Mutating a minibinder against an ABM domain-containing protein from Alphaproteobacteria

Target: MFTMSFRCLAFSAATAIAPLSIQSAWAQEAWMVVTHEVEDFDRWKEVFDQALPTRRSVGEVASYIMHNPADQYRITVWFEWDTMERARAWASDPALASGMTAAGVVSIPVFAFHDIESTTDQMQMALEHR

Starting binder: DDFEDELREFDRERDDLRRFIEEHLDLDELRIQARFFHRFMRDGVDKYFRDNGGDDDDYDRLIREIDTAYREFLALIRRKQ

Folding the sequences together gives this model.
């Protein structure tokens, strides 16, 4: 099934196929943001890294771990997933809560789910093709 | 005391999540958040009583309040459907 996100700027010279391949690949990305506090960052990170093969098997593409600069025990992880459905399924698995407790997570995790609507790099590329 | 601190934390987390549910539209995200509230609050109470001991009636009451809050959250989310 194709997503018809084709650019109007390519209208006169293009078929819907070429711009669709670039747009379709980008549009499939899903982002999940998880914030929580941990008792010990190094021990949390060790458990987090050990779980990477499992996360990749169920759709994780990448993760970016960020500290709150005022509170190094407050961790935000930005996850890129291959689909929103797989990101939500992973977040809903009871094994995740058990794993977080074992890793020393000590606050209720806060989840946010986002699609990428646009990026400035995509906007810059569109401007260059005018 | 330490138990009163646990009660205040529960009250704060419950009120915060109720407000979050009322203000947000992503029902799947809200269900995920409610499940984590339920699991972590119960686990926190279990850890507190395991580490410190305490009155069995206080434990039972707090667990019931956590479970009641969770059921209320699910009902609130259902009403937004």
């Amino acid at each position: 099934m194709f997503t018809m996100s084709f650019r109007c700027l390519a209208f006169s010279a293009a078929t819907a196929i070429a711009p669709l391949s670039i747009q379709s690949a980008w549009a499939q990305e899903a982002w999940m943001v998880v914030t929580h506090e941990v008792e010990d960052f190094d021990r949390w990170k060790e458990v987090f890294d050990q779980a990477l093969p499992t996360r990749r098997s169920v759709g994780e593409v990448a993760s970016y771990i960020m500290h709150n600069p005022a509170d190094q025990y407050r961790i935000t992880v930005w996850f890129e997933w291959d689909t929103m459905e797989r990101a939500r399924a992973w977040a809903s698995d009871p094994a995740l809560a058990s794993g977080m407790t074992a890793a020393g997570v000590v606050s209720i995790p806060v989840f946010a789910f986002h699609d990428i609507e646009s990026t400035t790099d995509q906007m810059q590329m569109a401007l260059e093709h005018r | 005391d330490d138990f009163e601190d646990e009660l205040r934390e529960f009250d704060r987390e419950r009120d915060d999540l109720r407000r979050f549910i009322e203000e947000h539209l992503d029902l799947d995200e809200l269900r995920i958040q409610a499940r984590f509230f339920h699991r972590f609050m119960r686990d926190g109470v279990d850890k507190y009583f395991r580490d410190n001991g305490g009155d069995d009636d206080d434990y039972d009451r707090l667990i019931r309040e956590i479970d009641t809050a969770y059921r209320e959250f699910l009902a609130l989310i259902r009403r937004k459907q």

All structures and binding effects described here came from computation, not measurement.

1. The first step changed the binder's Phe36 to Tyr. On helix 2, Phe36 had rested against the target's Leu96, Ala97, Met100, Pro109 and Phe111. The mutation improved predicted binding, and this variant became the template. Tyr36 gave up Leu96 and Met100 but hydrogen-bonded to the target's Ala91 backbone, probably gaining a polar anchor while keeping an aromatic ring.

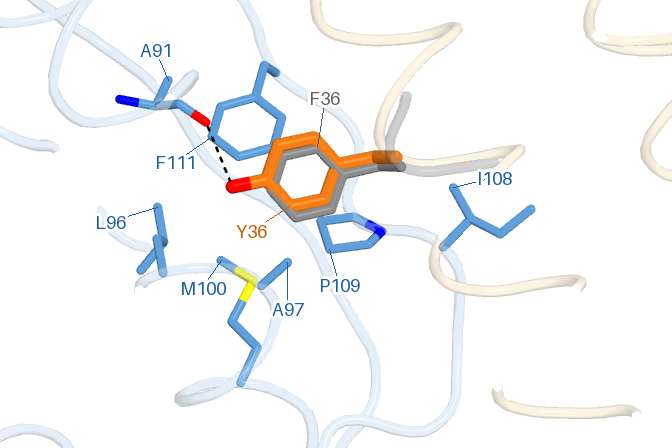
Phe36 to Tyr, with the old side chain gray, the new one orange, and target residues including Ala91, Pro109 and Phe111 blue. Dashes in these pictures mark polar contacts in a single prediction; a bond that most other predictions lack is treated as absent in the text.

2. Glu29 to Ile, Arg39 to Tyr and Phe40 to Tyr came together. Glu29 had hydrogen-bonded to the target's Phe113 backbone, Arg39 to Ser98, and Phe40 had covered Ala97, Met100, Val105 and Ser107 through Pro109. The mutant was classed as strongly affinity-reducing in the prediction. Both hydrogen bonds vanished, Tyr40 left Ala97 and Met100 while bonding to the Val105 backbone, and the binder's Ile32 and Met41 lost contacts. The helix may have shifted, though no single mutation could be blamed.

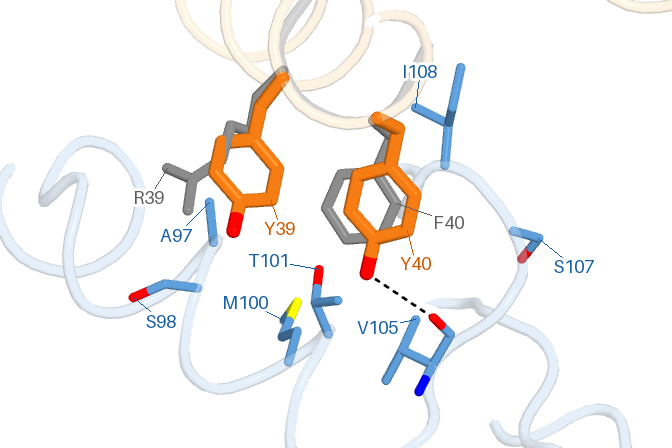
Phe40 to Tyr and Arg39 to Tyr beside the target's Ala97, Ser98, Met100 and Val105.

3. Gln33, which hydrogen-bonded to the target backbone at Pro109 and Phe111, was changed to Val. Introduced into the template, the mutation produced a large loss in predicted binding. The binder could no longer be placed reliably, probably because valine's side chain cannot satisfy exposed backbone groups.

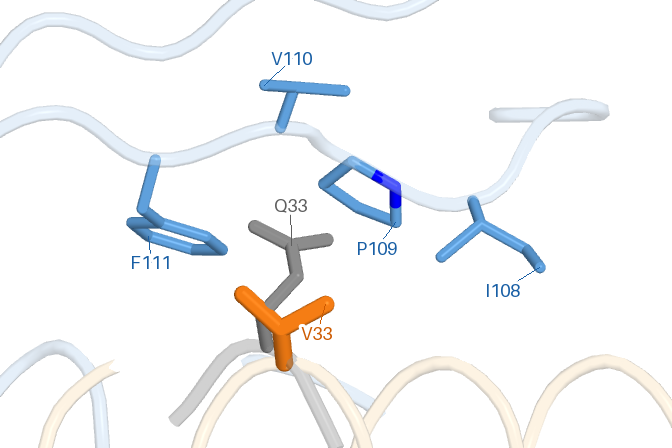
Gln33 to Val, overlaid on the template's pose near the target's Pro109 and Phe111.

4. This step combined Asp28 to His, Glu29 to Val and Gln33 to Leu. Asp28 had touched the target's Arg88, while the other two bonded to target backbone. The variant's predicted binding fell far below the template's, with no dependable binding geometry. Replacing those polar groups with hydrocarbon was a plausible cause, consistent with step 3.

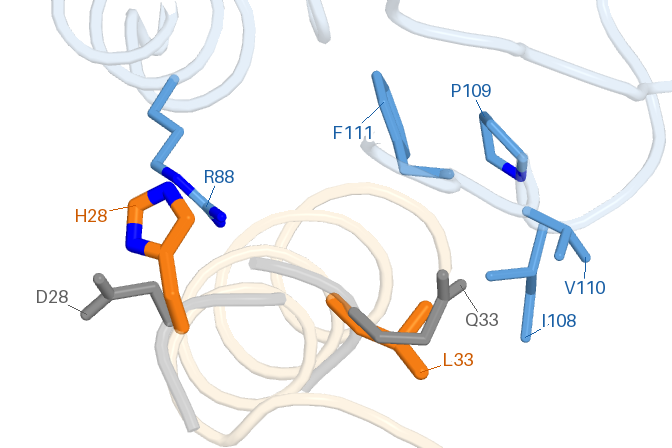
Gln33 to Leu and Asp28 to His, overlaid on the template's pose near the target's Arg88 and Phe111.

5. Phe37, which leaned on the target's Ile108, was changed to Glu. After this mutation, predicted affinity was much lower, and the binder's placement became uncertain. A carboxylate was presumably a poor replacement for a ring shielding a hydrophobic side chain.

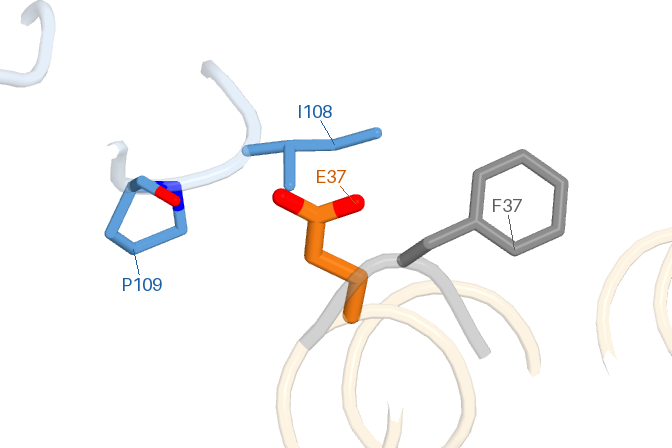
Phe37 to Glu, overlaid on the template's pose beside the target's Ile108 and Pro109.

6. Glu13 to Gln, Asp26 to His and Phe40 to Glu followed. Glu13, on helix 1, had touched the target's Ile108; Asp26, in a loop, had formed a salt bridge with Arg88; and Phe40 had covered its largely nonpolar patch. The computed outcome was a greatly destabilized complex with no trustworthy arrangement. Burying a charge at position 40 and removing the salt bridge were both possible causes.

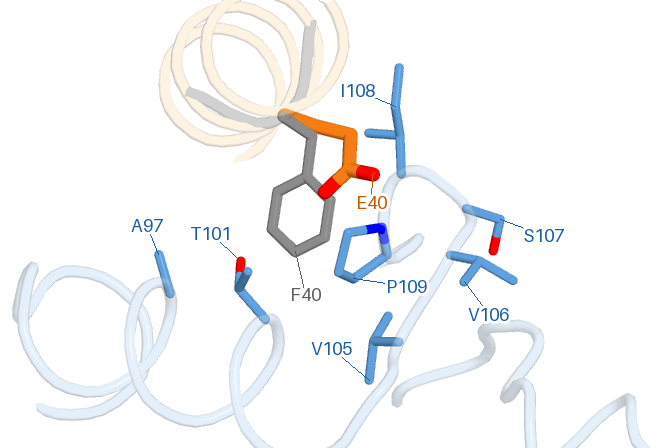
Phe40 to Glu, overlaid on the template's pose near the target's Ala97, Val105 and Ile108.

7. The next step made Ile32 to Tyr, Tyr36 to Trp and Met41 to Tyr. Ile32 had contacted the target's Arg88, Ala91, Phe111 and Phe113, Tyr36 had bonded to Ala91, and Met41 had touched Ile108. The combination greatly worsened predicted binding, and no convincing complex emerged. Every replacement was bulkier, so crowding seemed likely, although its source was not isolated.

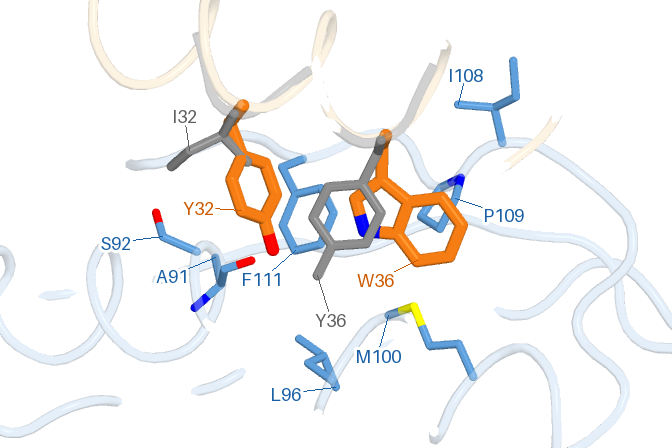
Tyr36 to Trp and Ile32 to Tyr, overlaid on the template's pose near the target's Ala91 and Phe111.

8. Tyr36 to Leu altered the residue that bonded to the target's Ala91 and lay against Ala97, Pro109 and Phe111. This mutant was predicted to be strongly affinity-reducing. Leu36 retained only Pro109 and Phe111, while the binder's Glu29 lost its backbone bond and Ile32 parted from Arg88. Since Phe had served without a hydroxyl, the ring's size and shape probably mattered too.

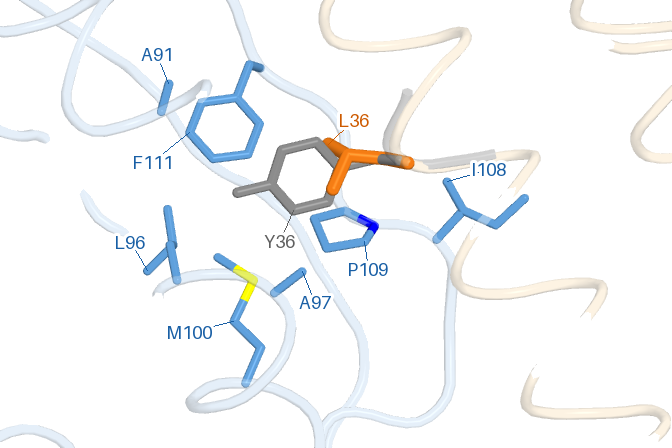
Tyr36 to Leu among the target's Ala91, Ala97, Pro109 and Phe111.

9. Arg35, hydrogen-bonded to the target's Ser92, was changed to Asn. In the template, this produced essentially no net change in predicted binding and was not kept. Asn35 made no lasting target contact, suggesting that the original bond contributed little.

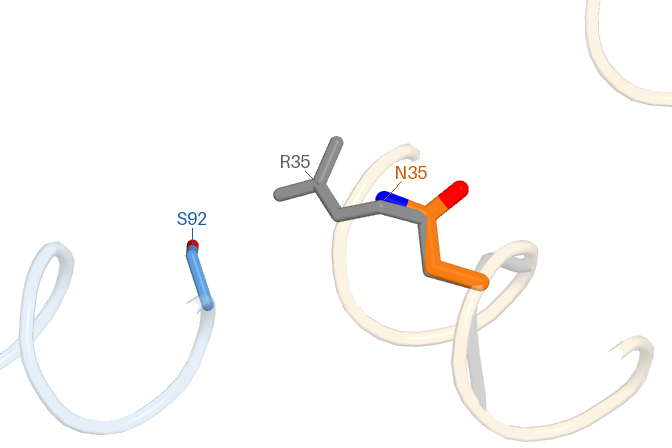
Arg35 to Asn near the target's Ser92.

10. Asp28 to Glu, Gln33 to Asn and Arg39 to Tyr were combined. The old residues had contacted, respectively, the target's Arg88, the Pro109 and Phe111 backbone, and Ala97 and Ser98. The variant outperformed the template in predicted binding and replaced it. The longer Glu28 formed a salt bridge with Arg88, Asn33 kept the Phe111 backbone bond, and Tyr39 lay across Ala97, Ser98 and Thr101. The binder's Glu29 also gained Ala112, and Phe40 gained Thr101. Better charge pairing and broader packing may both have helped, but credit could not be divided. Tyr39's presence here suggested that step 2 had suffered mainly from its other mutations.

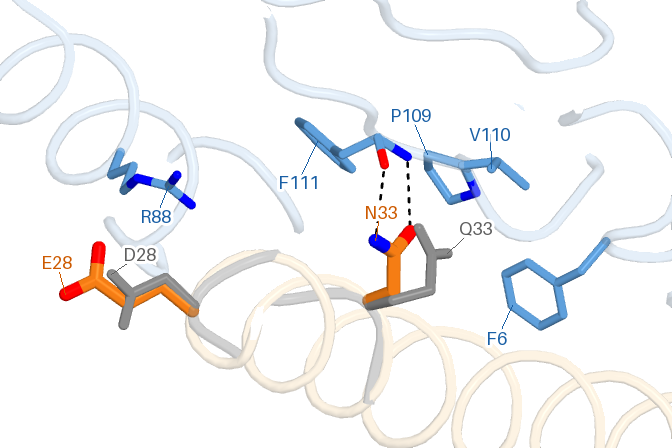
Gln33 to Asn and Asp28 to Glu near the target's Arg88 and Phe111, with the old binder overlaid on the new pose.

11. Asp43, which only grazed the target's Thr101, was changed to Tyr. Afterward, predicted affinity was about the same, so the template stood. Tyr43 settled against Thr101 and the binder's Tyr36 reached Met100, but these added contacts brought no evident benefit.

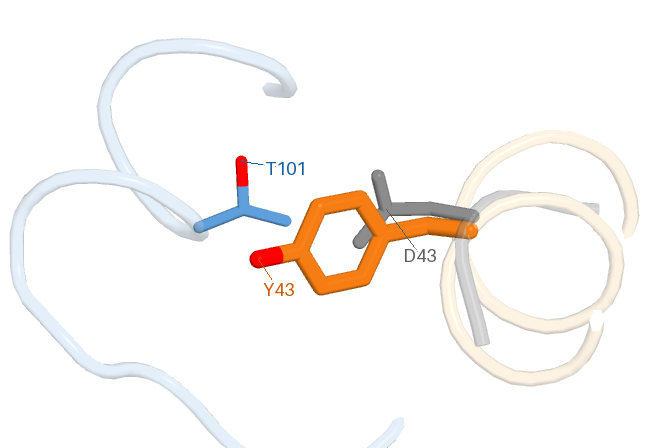
Asp43 to Tyr beside the target's Thr101.

12. This step joined Phe20 to Met, Asp26 to Glu and Tyr36 to Arg. Phe20, on helix 1, had no regular target contact, Asp26 had paired with the target's Arg88, and Tyr36 had anchored at Ala91. The modelled outcome was severe destabilization, leaving the binder's position unresolved. A flexible, charged residue in the aromatic site at position 36 was the likeliest cause, though it was not tested alone.

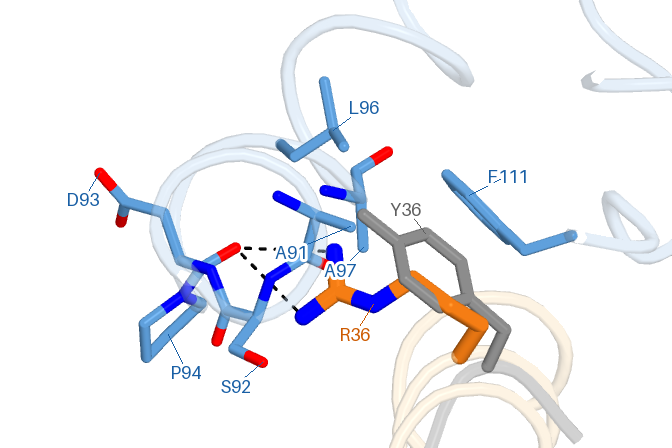
Tyr36 to Arg near the target's Ala91, Leu96, Ala97 and Phe111.

13. Glu13 to Gln, at the contact with the target's Ile108, was next tried by itself. It left predicted binding largely alone and was not adopted. Gln13 still touched Ile108, so the charge appeared dispensable, which pointed to the other mutations in step 6.

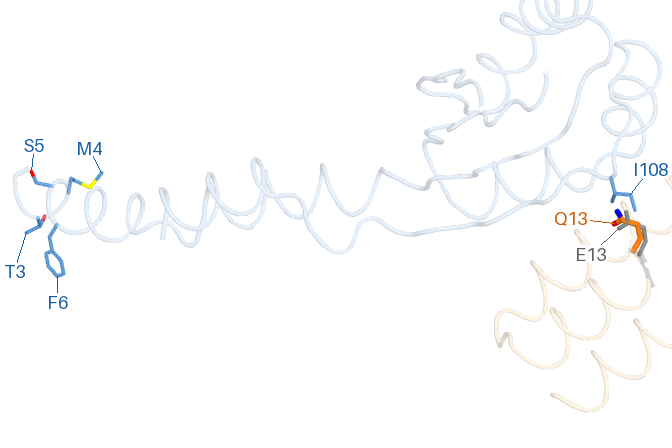
Glu13 to Gln near the target's Met4, Phe6 and Ile108.

14. Glu28 to Leu, Glu29 to Arg and Asn33 to Phe were made together. Glu28 had paired with the target's Arg88, while Glu29 and Asn33 had bonded to the strand backbone at Phe113 and Phe111. The predicted classification was strongly affinity-reducing, and no credible docking arrangement remained. Losing these polar anchors together probably explained the result.

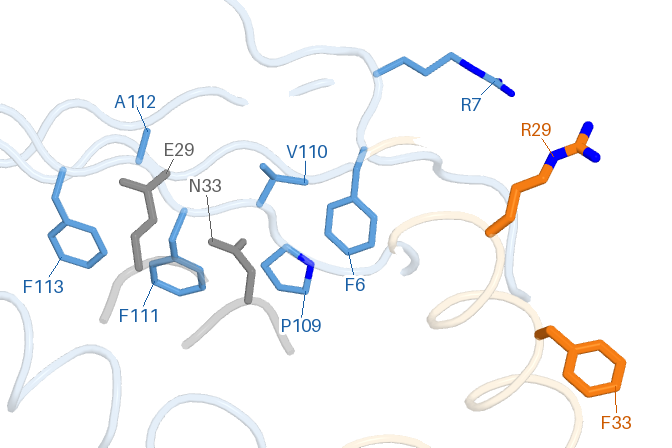
Glu29 to Arg and Asn33 to Phe, overlaid on the template's pose near the target's Phe111 and Phe113.

15. Tyr59, on helix 3 and without sustained target contact, was changed to Arg. The mutation produced no appreciable change in predicted binding and was set aside. Arg59 also stayed clear of the target, which probably accounted for the indifference.

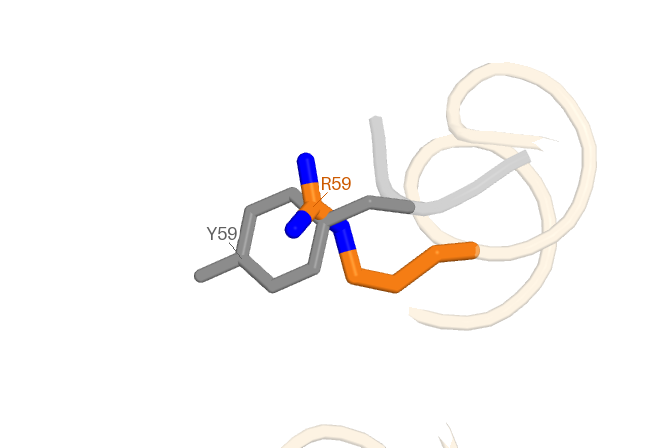
Tyr59 to Arg, with no target residue near enough to draw.

16. Lys47, which brushed the target's Thr101 from helix 2, was changed to His. The variant's predicted binding paralleled that of the template, which was retained. His47 made no persistent contact, suggesting that this peripheral position offered little.

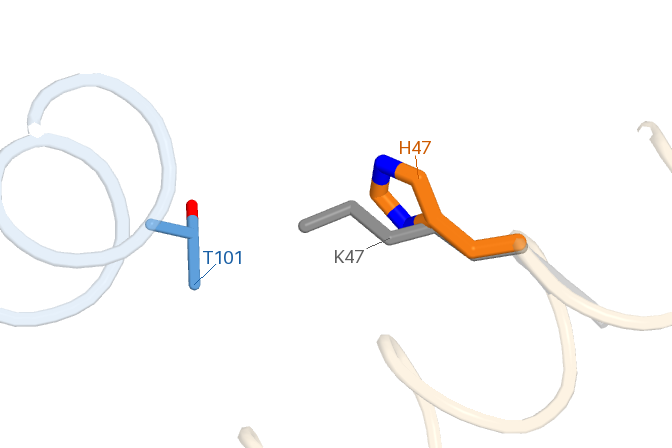
Lys47 to His near the target's Thr101.

The best design came from step 10 and carried Asp28 to Glu, Gln33 to Asn, Phe36 to Tyr and Arg39 to Tyr. Its interface was modelled with confidence, and its predicted binding far exceeded that of the starting binder.

Final binder: DDFEDELREFDRERDDLRRFIEEHLDLEELRINARYFHYFMRDGVDKYFRDNGGDDDDYDRLIREIDTAYREFLALIRRKQ

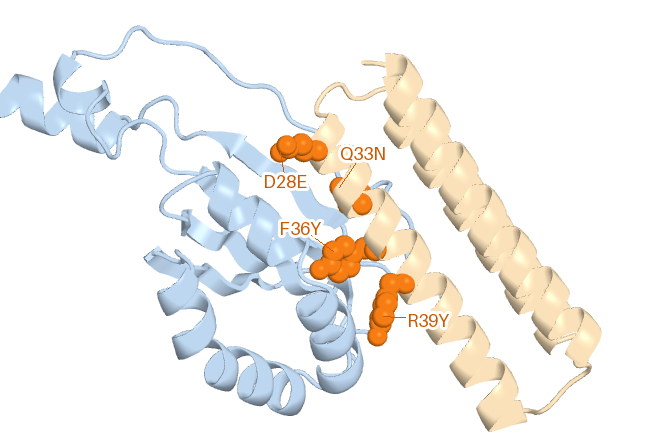
The final complex, with the target pale blue, the binder pale orange, and side chains that differ from the start as orange spheres.

The predictions favored a binder whose helix 2 combined a nonpolar center with polar anchors. Position 36 needed an aromatic ring, with Tyr the best tried, bonding to the target's Ala91 backbone. Position 33 called for an amide facing the target's Phe111 backbone, and position 37 for a hydrophobic residue against Ile108. With less certainty, because they were changed only in combinations, the predictions also favored binder residues Ile32, Phe40 and Met41 on the nonpolar surface, Tyr39 along the target helix, Glu29 at the Phe113 backbone, and acids at 26 and 28 beside the target's Arg88.

Binder positions 13, 35, 43, 47 and 59 tolerated the substitutions tried. The changes to avoid, by these predictions, were nonpolar replacements for the backbone-bonding residues, charges in the hydrophobic center, an aliphatic residue at 36, and several bulkier side chains introduced at once.